# A minibinder against a UBP-type domain-containing protein

The target was a UBP-type domain-containing protein, possibly a single domain of it: MSDDRAPADRWTVAADGGRPEGRTCSHTERAADGLGAFDGRGCEECVAAGSTWVHLRMCLVCGHVGCCDSSRGAHATAHYERSGHPLVRSVEPGETWAWCYTDEVFLLPAGP

The starting binder had 67 residues: QLQQLTPQQQAAFRRIVLKEFARHGSDSRKLKRRVRRDFRRETGIDNLHISPDDPNNPYSYQGYIQQ

Here is the predicted structure of the unmutated complex.
């Protein structure tokens, strides 16, 4: 094992405007390379159950797609609780942000 | 009449907005309701005014104390 994988700074903590020292995220290195672009699939648990969702999140650790907390199943949060995988990104059109459940911080893509 | 948030209130407001947006999404009416609820729970303030917004940009939300 080596820590020469893609830098943990692919995601930066979004400014929250009010704290003097800024927030940090100790989990951004958990984001896997190679998950690829979102392919339009639905919430895995909702599809299996014949249920519907409001918004979708993709786990950045393993690629699980689950529904948001406004959905009946809240499957993205349930996945976090079951797996400990701390990072999701939105896969809604036009949204580029991620969220760390553990550190409770909003993340934006790093760069340019 | 609208009063500016203190730095501590602004930090709480922004953190709450980002959390609720990440967990629930961009429905701005429900988002504002949840933000007011959580802000009251953290600060004791029940007259938070939230205006105006781009529902797809959680940074567009501004918070004030309504007098």
């Amino acid at each position: 094992m080596s820590d020469d994988r893609a830098p943990a700074d692919r995601w930066t903590v979004a400014a929250d405007g009010g704290r003097p020292e800024g927030r940090t995220c100790s989990h951004t290195e958990r984001a896997a390379d190679g998950l690829g672009a979102f392919d339009g699939r639905g919430c895995e648990e909702c599809v299996a159950a014949g249920s519907t969702w409001v918004h979708l999140r993709m786990c950045l650790v393993c690629g699980h797609v689950g529904c948001c907390d406004s959905s009946r199943g809240a499957h993205a949060t349930a996945h976090y609780e079951r797996s400990g995988h701390p990072l999701v990104r939105s896969v809604e059109p036009g949204e580029t942000w991620a969220w760390c459940y553990t550190d409770e911080v909003f993340l934006l893509p790093a760069g340019p | 009449q609208l009063q500016q948030l203190t730095p501590q209130q602004q930090a709480a407001f922004r953190r709450i907005v980002l959390k609720e947006f990440a967990r629930h999404g961009s429905d701005s009416r429900k988002l504002k309701r949840r933000v007011r609820r959580d802000f009251r729970r953290e600060t004791g303030i029940d007259n938070l005014h939230i205006s105006p917004d781009d529902p797809n940009n959680p940074y567009s939300y501004q918070g004030y104390i309504q007098q």

The site centred on the target's aromatic Trp97, Trp99 and Phe106, flanked by a loop running from Ala14 to Pro20 and a polar edge formed by His55, Arg57, Asp69 and Ser70. The binder laid its first helix across this surface, with a later loop contributing Pro58 and Tyr59. All structures and binding effects here were computed, and none is an experimental measurement.

Each variant was made by changing the parent sequence, meaning the best binder at that point.

## The first helix and its supporting loop

The first variant combined Ala11His, His24Gln and Tyr59Ile. On the target, Ala11 had rested on Gly18 and Arg19, His24 had met His55, Asp69 and Ser70, and Tyr59 had spanned Ala14, Ala15 and Phe106. The predicted effect on binding was detrimental. His11 only grazed the target loop, Gln24 kept Asp69 and Ser70, and Ile59 kept only Phe106. Binder Ala22 and Pro58 also left Phe106, so thinner packing may have been the cost.

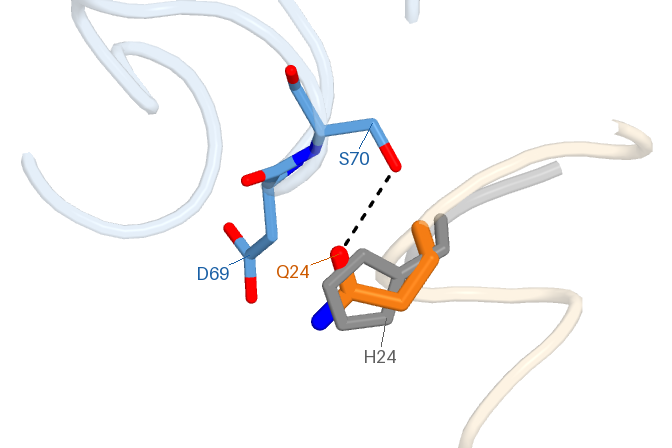
His24Gln beside target Asp69 and Ser70, with the old side chain gray, the new one orange and target residues blue. The close-ups each come from a single predicted structure, whose polar contacts are dashed; the text counts only contacts that most of the models share.

Next came Arg15Asn, Ala22His and Pro58Glu. Arg15 had lacked a steady partner, Ala22 had sat against all three target aromatics, and Pro58 against Phe106. The binder bearing these changes was predicted to underperform the parent sequence. Asn15 and His22 made hydrogen bonds to target Arg19 and Trp99 respectively, but the binder shifted and lost other contacts, perhaps to accommodate the larger residue at 22.

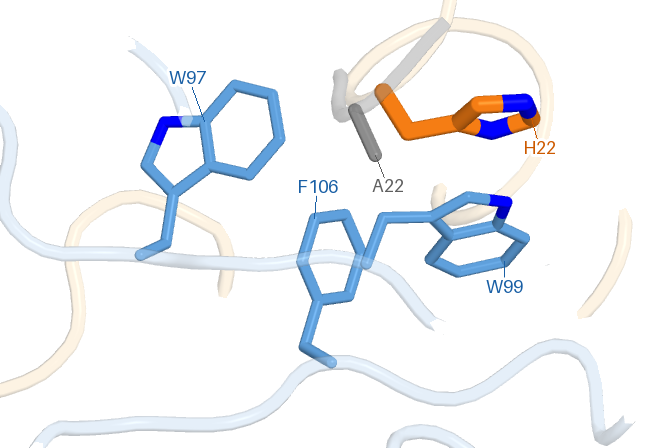
Ala22His with target Trp97, Trp99 and Phe106.

Ala11Val, Arg14Phe and Gly25His replaced two residues on the target loop, where Arg14 had packed against Asp16, and a glycine that had brushed target His55 and Arg57. Scoring suggested much poorer binding. The binder could not be placed reliably, leaving the cause unresolved.

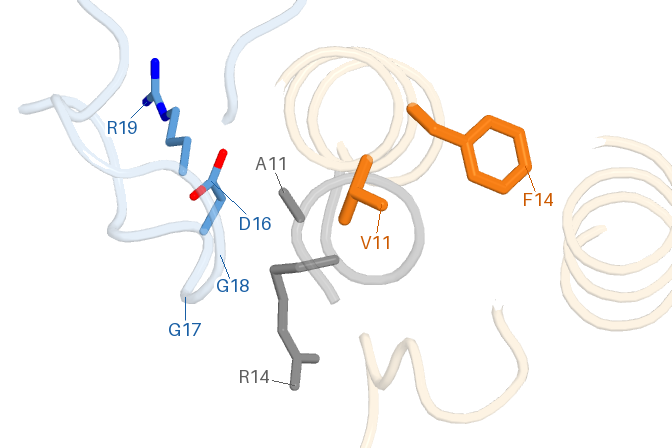
Ala11Val and Arg14Phe laid onto the parent's pose, with target Asp16, Gly17, Gly18 and Arg19.

Lys19Met altered only the lysine lying against target Trp99. Its computed effect was unfavorable. Methionine still reached the ring, but the binder moved, separating its Arg14 from target Asp16 and bringing its Arg15 near the similarly charged target Arg19. Lysine apparently offered more than a greasy stem.

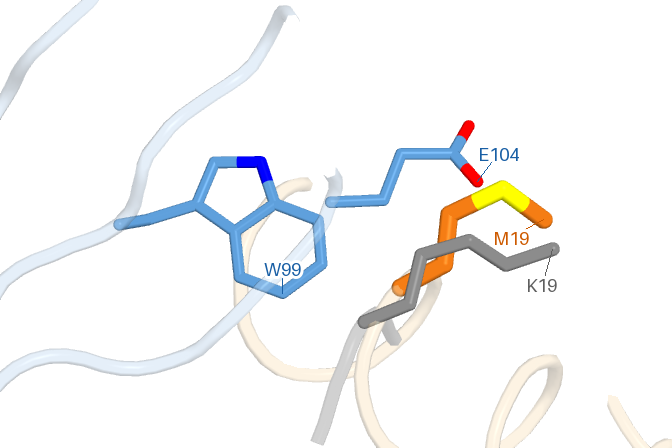
Lys19Met with target Trp99 and Glu104.

Leu18Tyr, Arg34Lys and Pro58Phe changed two residues covering target Phe106 and, in the second helix, an arginine skimming target Ser70. This binder fell behind the parent sequence in the predictions. Both new rings met Phe106, while Lys34 found no steady partner. Binder Arg14 again left Asp16 and Arg15 approached target Arg19, which may have outweighed the aromatic packing.

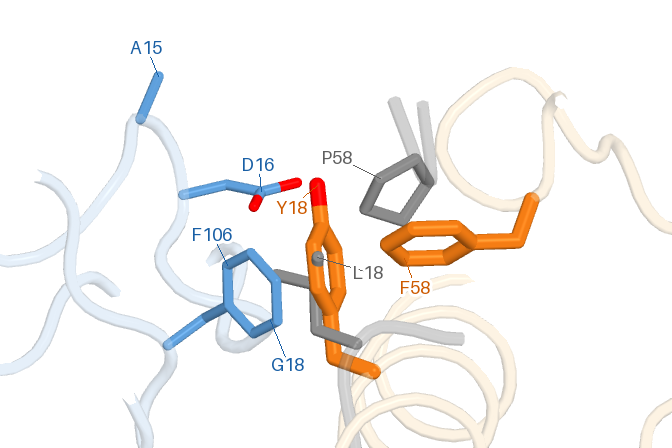
Leu18Tyr and Pro58Phe with target Ala15, Asp16, Gly18 and Phe106.

## The polar edge and the aromatic patch

Arg34His changed that same light contact with target Ser70 on its own. Scoring pointed to far weaker binding, and no dependable complex emerged. So small a contact does not explain the loss.

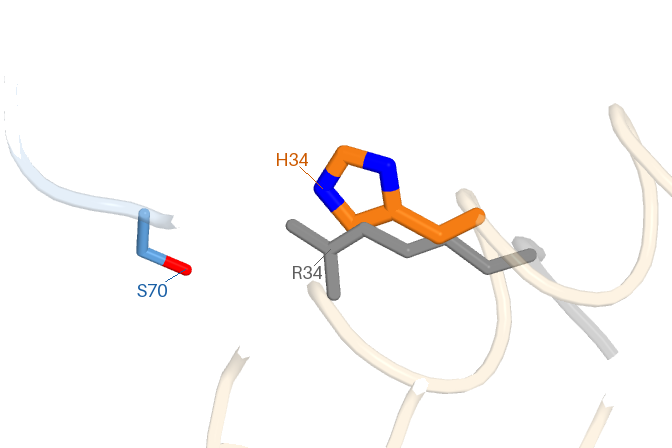
Arg34His near target Ser70.

Lys19Leu, Ala22Asn and Arg23Asp came together. The first two positions had touched target Trp99, while binder Arg23 had held target Asp69 by a salt bridge and a backbone hydrogen bond. The modelled effect was strongly detrimental, with the binder's position uncertain. An aspartate facing Asp69 would plausibly be repelled, although it was not tested alone.

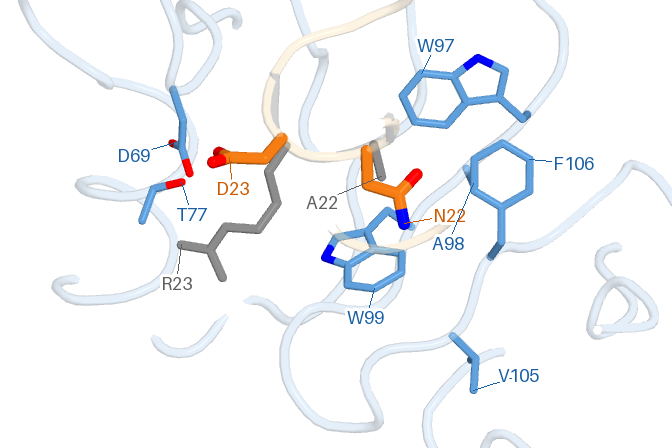
Arg23Asp and Ala22Asn laid onto the parent's pose, near target Asp69, Trp97, Trp99 and Phe106.

Lys19Ile returned to the lysine on target Trp99. The resulting binder was predicted to do worse than the parent sequence. Like methionine, isoleucine kept the ring contact while the binder shifted and its Arg14 lost target Asp16. Both results suggested that lysine's charged tip helped position the helix.

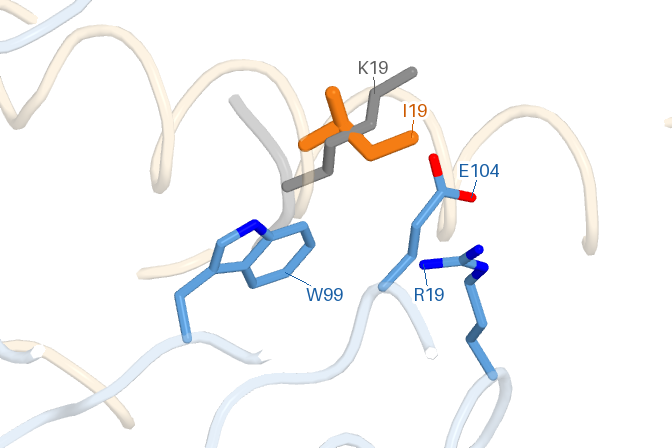
Lys19Ile with target Arg19, Trp99 and Glu104.

Leu18Ile, Lys19Ile and Ala22Phe altered the helical face covering the target aromatics. Scoring indicated much poorer binding, without a trustworthy arrangement. Lys19Ile had already been unfavorable alone, and phenylalanine may not have fitted in alanine's space.

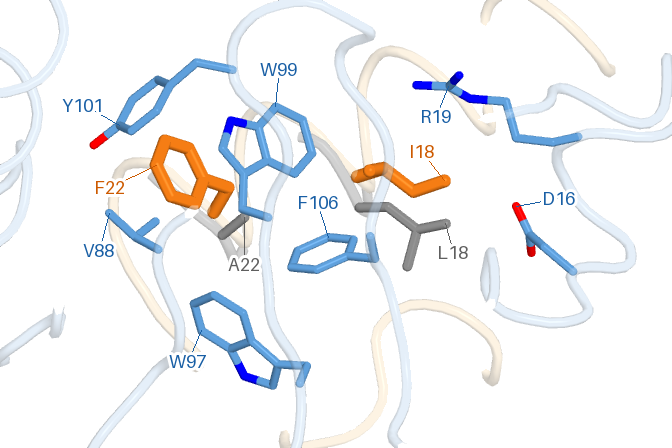
Ala22Phe and Leu18Ile amid target residues including Trp97, Trp99, Tyr101 and Phe106.

Arg14Glu, Leu18Pro and Phe21Trp followed. Arg14 had contacted target Asp16, Leu18 had contacted Phe106, and Phe21 both Trp97 and Phe106. The expected effect on binding was severely unfavorable, and the complex was poorly defined. Proline could have disrupted the helix, and glutamate could have repelled Asp16.

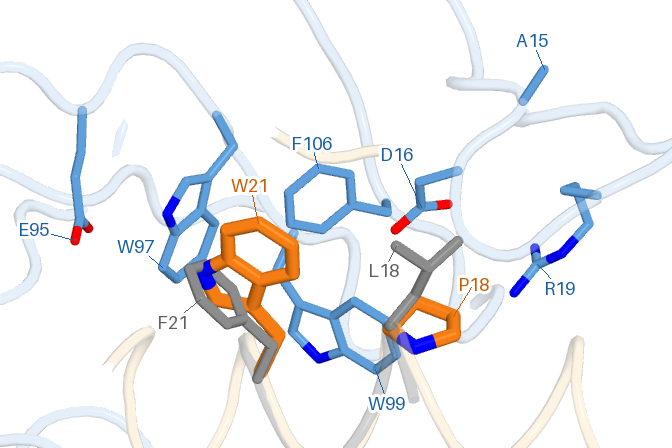
Phe21Trp and Leu18Pro with target residues including Glu95, Trp97, Trp99 and Phe106.

Arg14Lys, Arg23Ala and Pro58Ile replaced partners of target Asp16, Asp69 and Phe106, respectively. In the model, this binder greatly underperformed the parent sequence and found no convincing position. Alanine cannot form the Asp69 salt bridge, a plausible but unisolated cause.

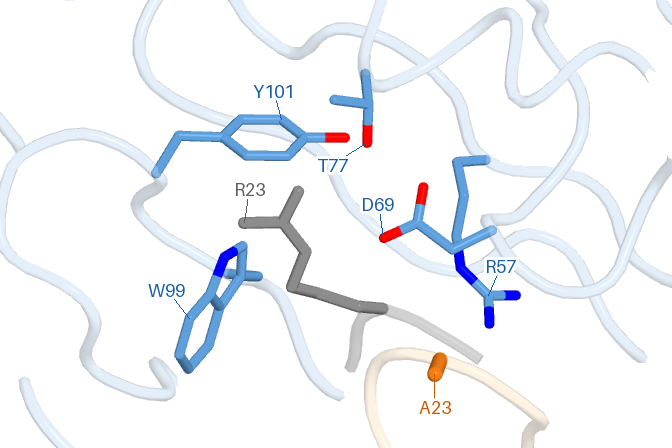
Arg23Ala with target Arg57, Asp69, Thr77, Trp99 and Tyr101.

Ala22Leu, Gly25Asp and Tyr59Phe changed the alanine on the aromatic patch, the glycine near target Arg57 and the tyrosine hydrogen-bonded to the backbone of target Ala15. Scoring suggested a large loss of binding. No reliable contacts could be read, though crowding at position 22 was again possible.

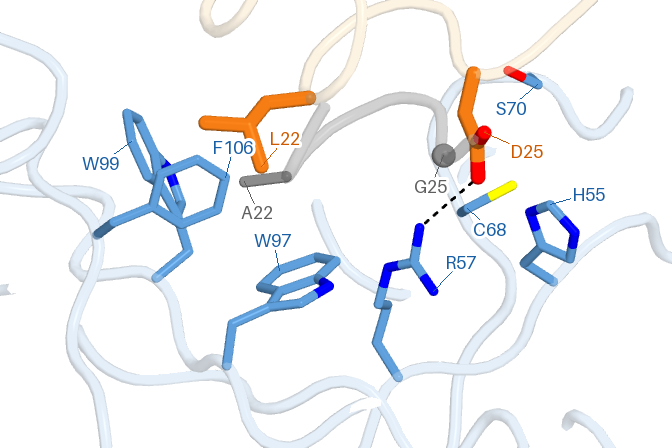
Ala22Leu and Gly25Asp near target His55, Arg57, Trp97, Trp99 and Phe106.

## The two ends of the binding helix

Gln10Tyr, Ala11Ile and Arg14Tyr all faced the target loop, where Gln10 had grazed Gly18, Ala11 had met Gly18 and Arg19, and Arg14 had met Asp16. The predicted effect was very detrimental, and the binding mode was unresolved. Added bulk or the loss of positive charge near Asp16 could have been responsible.

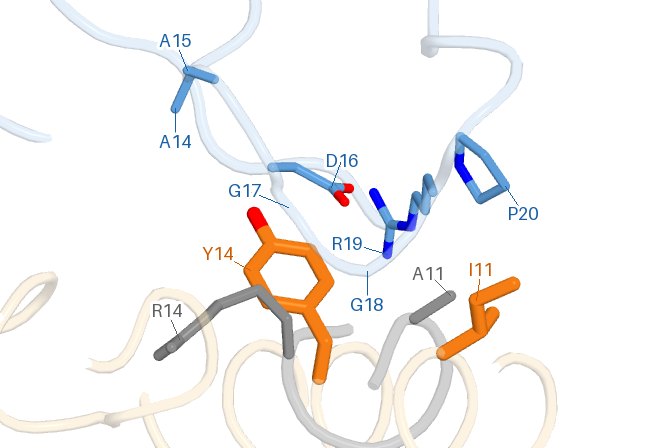
Ala11Ile and Arg14Tyr along target residues Ala14 to Pro20.

His24Tyr replaced a residue that had packed against target Asp69 and hydrogen-bonded to His55 and Ser70. The binder bearing it was predicted to outperform the parent sequence, and the change was carried forward. Tyr24 lay against both Asp69 and Ser70, keeping a backbone hydrogen bond to Ser70, while the backbone of binder Phe21 gained one to target Arg57. Broader packing seemingly repaid the hydrogen bonds lost with histidine.

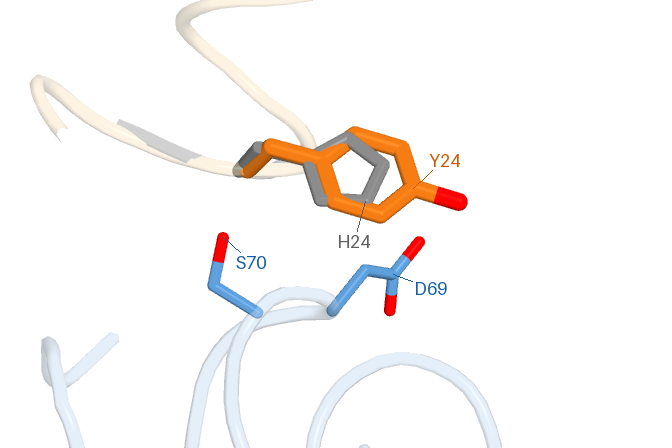
His24Tyr with target Asp69 and Ser70.

Arg14Gln, Arg23Glu and Lys30Arg were made in this new parent, where the two arginines had formed salt bridges with target Asp16 and Asp69, and Lys30 had brushed Ser70. Scoring suggested far poorer binding, with no credible placement. Neither salt bridge could have survived, which probably contributed.

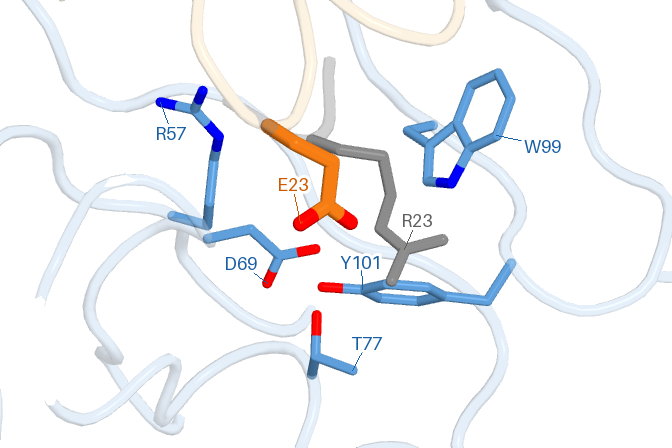
Arg23Glu laid onto the parent's pose, with target Arg57, Asp69, Thr77, Trp99 and Tyr101.

## Along the target's Asp16 to Pro20 loop

Leu2Arg, Arg15Trp and Thr43Phe came next. Of the old residues, only Arg15 had made steady contact, by then with target Arg19 and Pro20. The computed effect was favorable, and all three changes entered the parent sequence. Trp15 spread over target Gly17, Gly18 and Arg19 and hydrogen-bonded to the backbone of Glu104, while binder Glu42 gained a salt bridge to Arg19. Glycines leave backbone exposed, which probably suited a flat ring. Arg2 and Phe43 made no lasting target contact, though they may have acted indirectly.

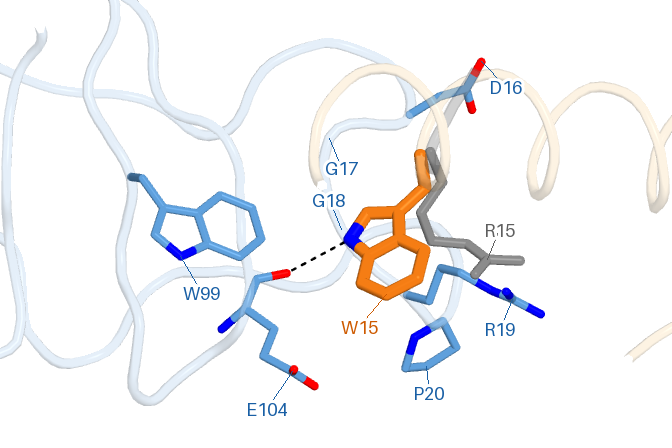
Arg15Trp with target Asp16 to Pro20, Trp99 and Glu104.

Trp15Val then changed just that link between the target loop and Glu104. This binder was predicted to fall far short of the parent sequence, so tryptophan stayed. Valine reached only target Gly18 and offered no side-chain hydrogen bond, suggesting that the indole's breadth and its donor group mattered.

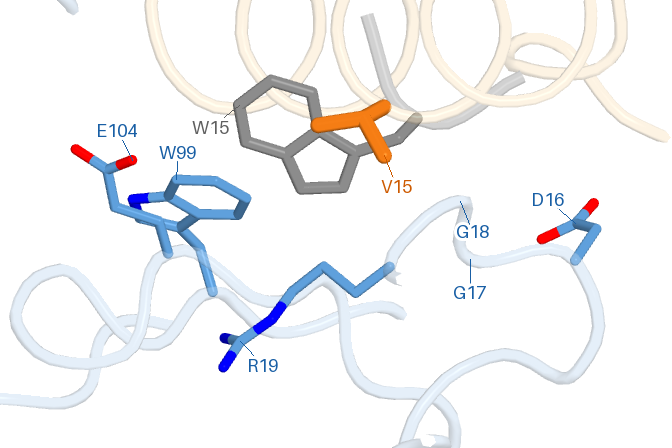
Trp15Val with target Asp16 to Arg19, Trp99 and Glu104.

Ala12Ile, Arg14Lys and Pro52Arg changed an alanine just reaching target Arg19, an arginine still against target Asp16 but no longer salt-bridged, and a proline without steady contact. Scoring suggested better binding, and all three were kept. Ile12 packed against target Arg19 and Pro20, Lys14 restored the salt bridge, and Arg52 found no regular partner. Either new interaction could have helped, but their contributions were not separated.

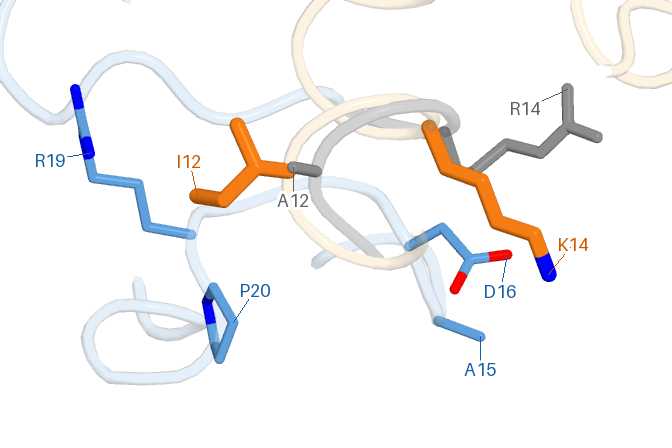
Arg14Lys and Ala12Ile with target Ala15, Asp16, Arg19 and Pro20.

## The interface as a whole

The best design carried Leu2Arg, Ala12Ile, Arg14Lys, Arg15Trp, His24Tyr, Thr43Phe and Pro52Arg. It was predicted to bind far better than the starting binder, through a confidently modelled interface.

Its sequence was: QRQQLTPQQQAIFKWIVLKEFARYGSDSRKLKRRVRRDFRREFGIDNLHISRDDPNNPYSYQGYIQQ

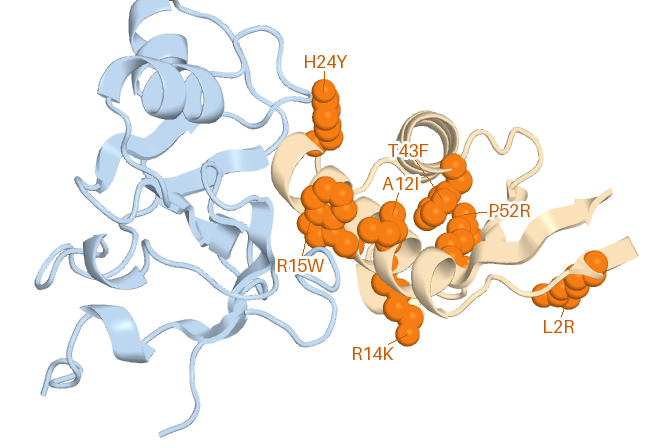
The final complex, with the target pale blue, the binder pale orange and side chains that differ from the start as orange spheres.

The predictions favored a helix spanning all three parts of the site. Against the target loop, they favored a positive residue at binder position 14 for Asp16, tryptophan at 15 and, less certainly, isoleucine at 12 beside a small Ala11. Over the aromatic patch, binder Leu18, Lys19, Phe21 and Ala22 remained, supported by Tyr59. At the polar edge, they favored binder Arg23 opposite target Asp69 and tyrosine at 24.

Single changes argued against methionine or isoleucine at 19, valine at 15 and histidine at 34. Enlarging Ala11 or Ala22, putting proline in the helix, or removing the positive charge at 14 or 23 also went with poorer predicted binding, although each was tried only alongside other changes.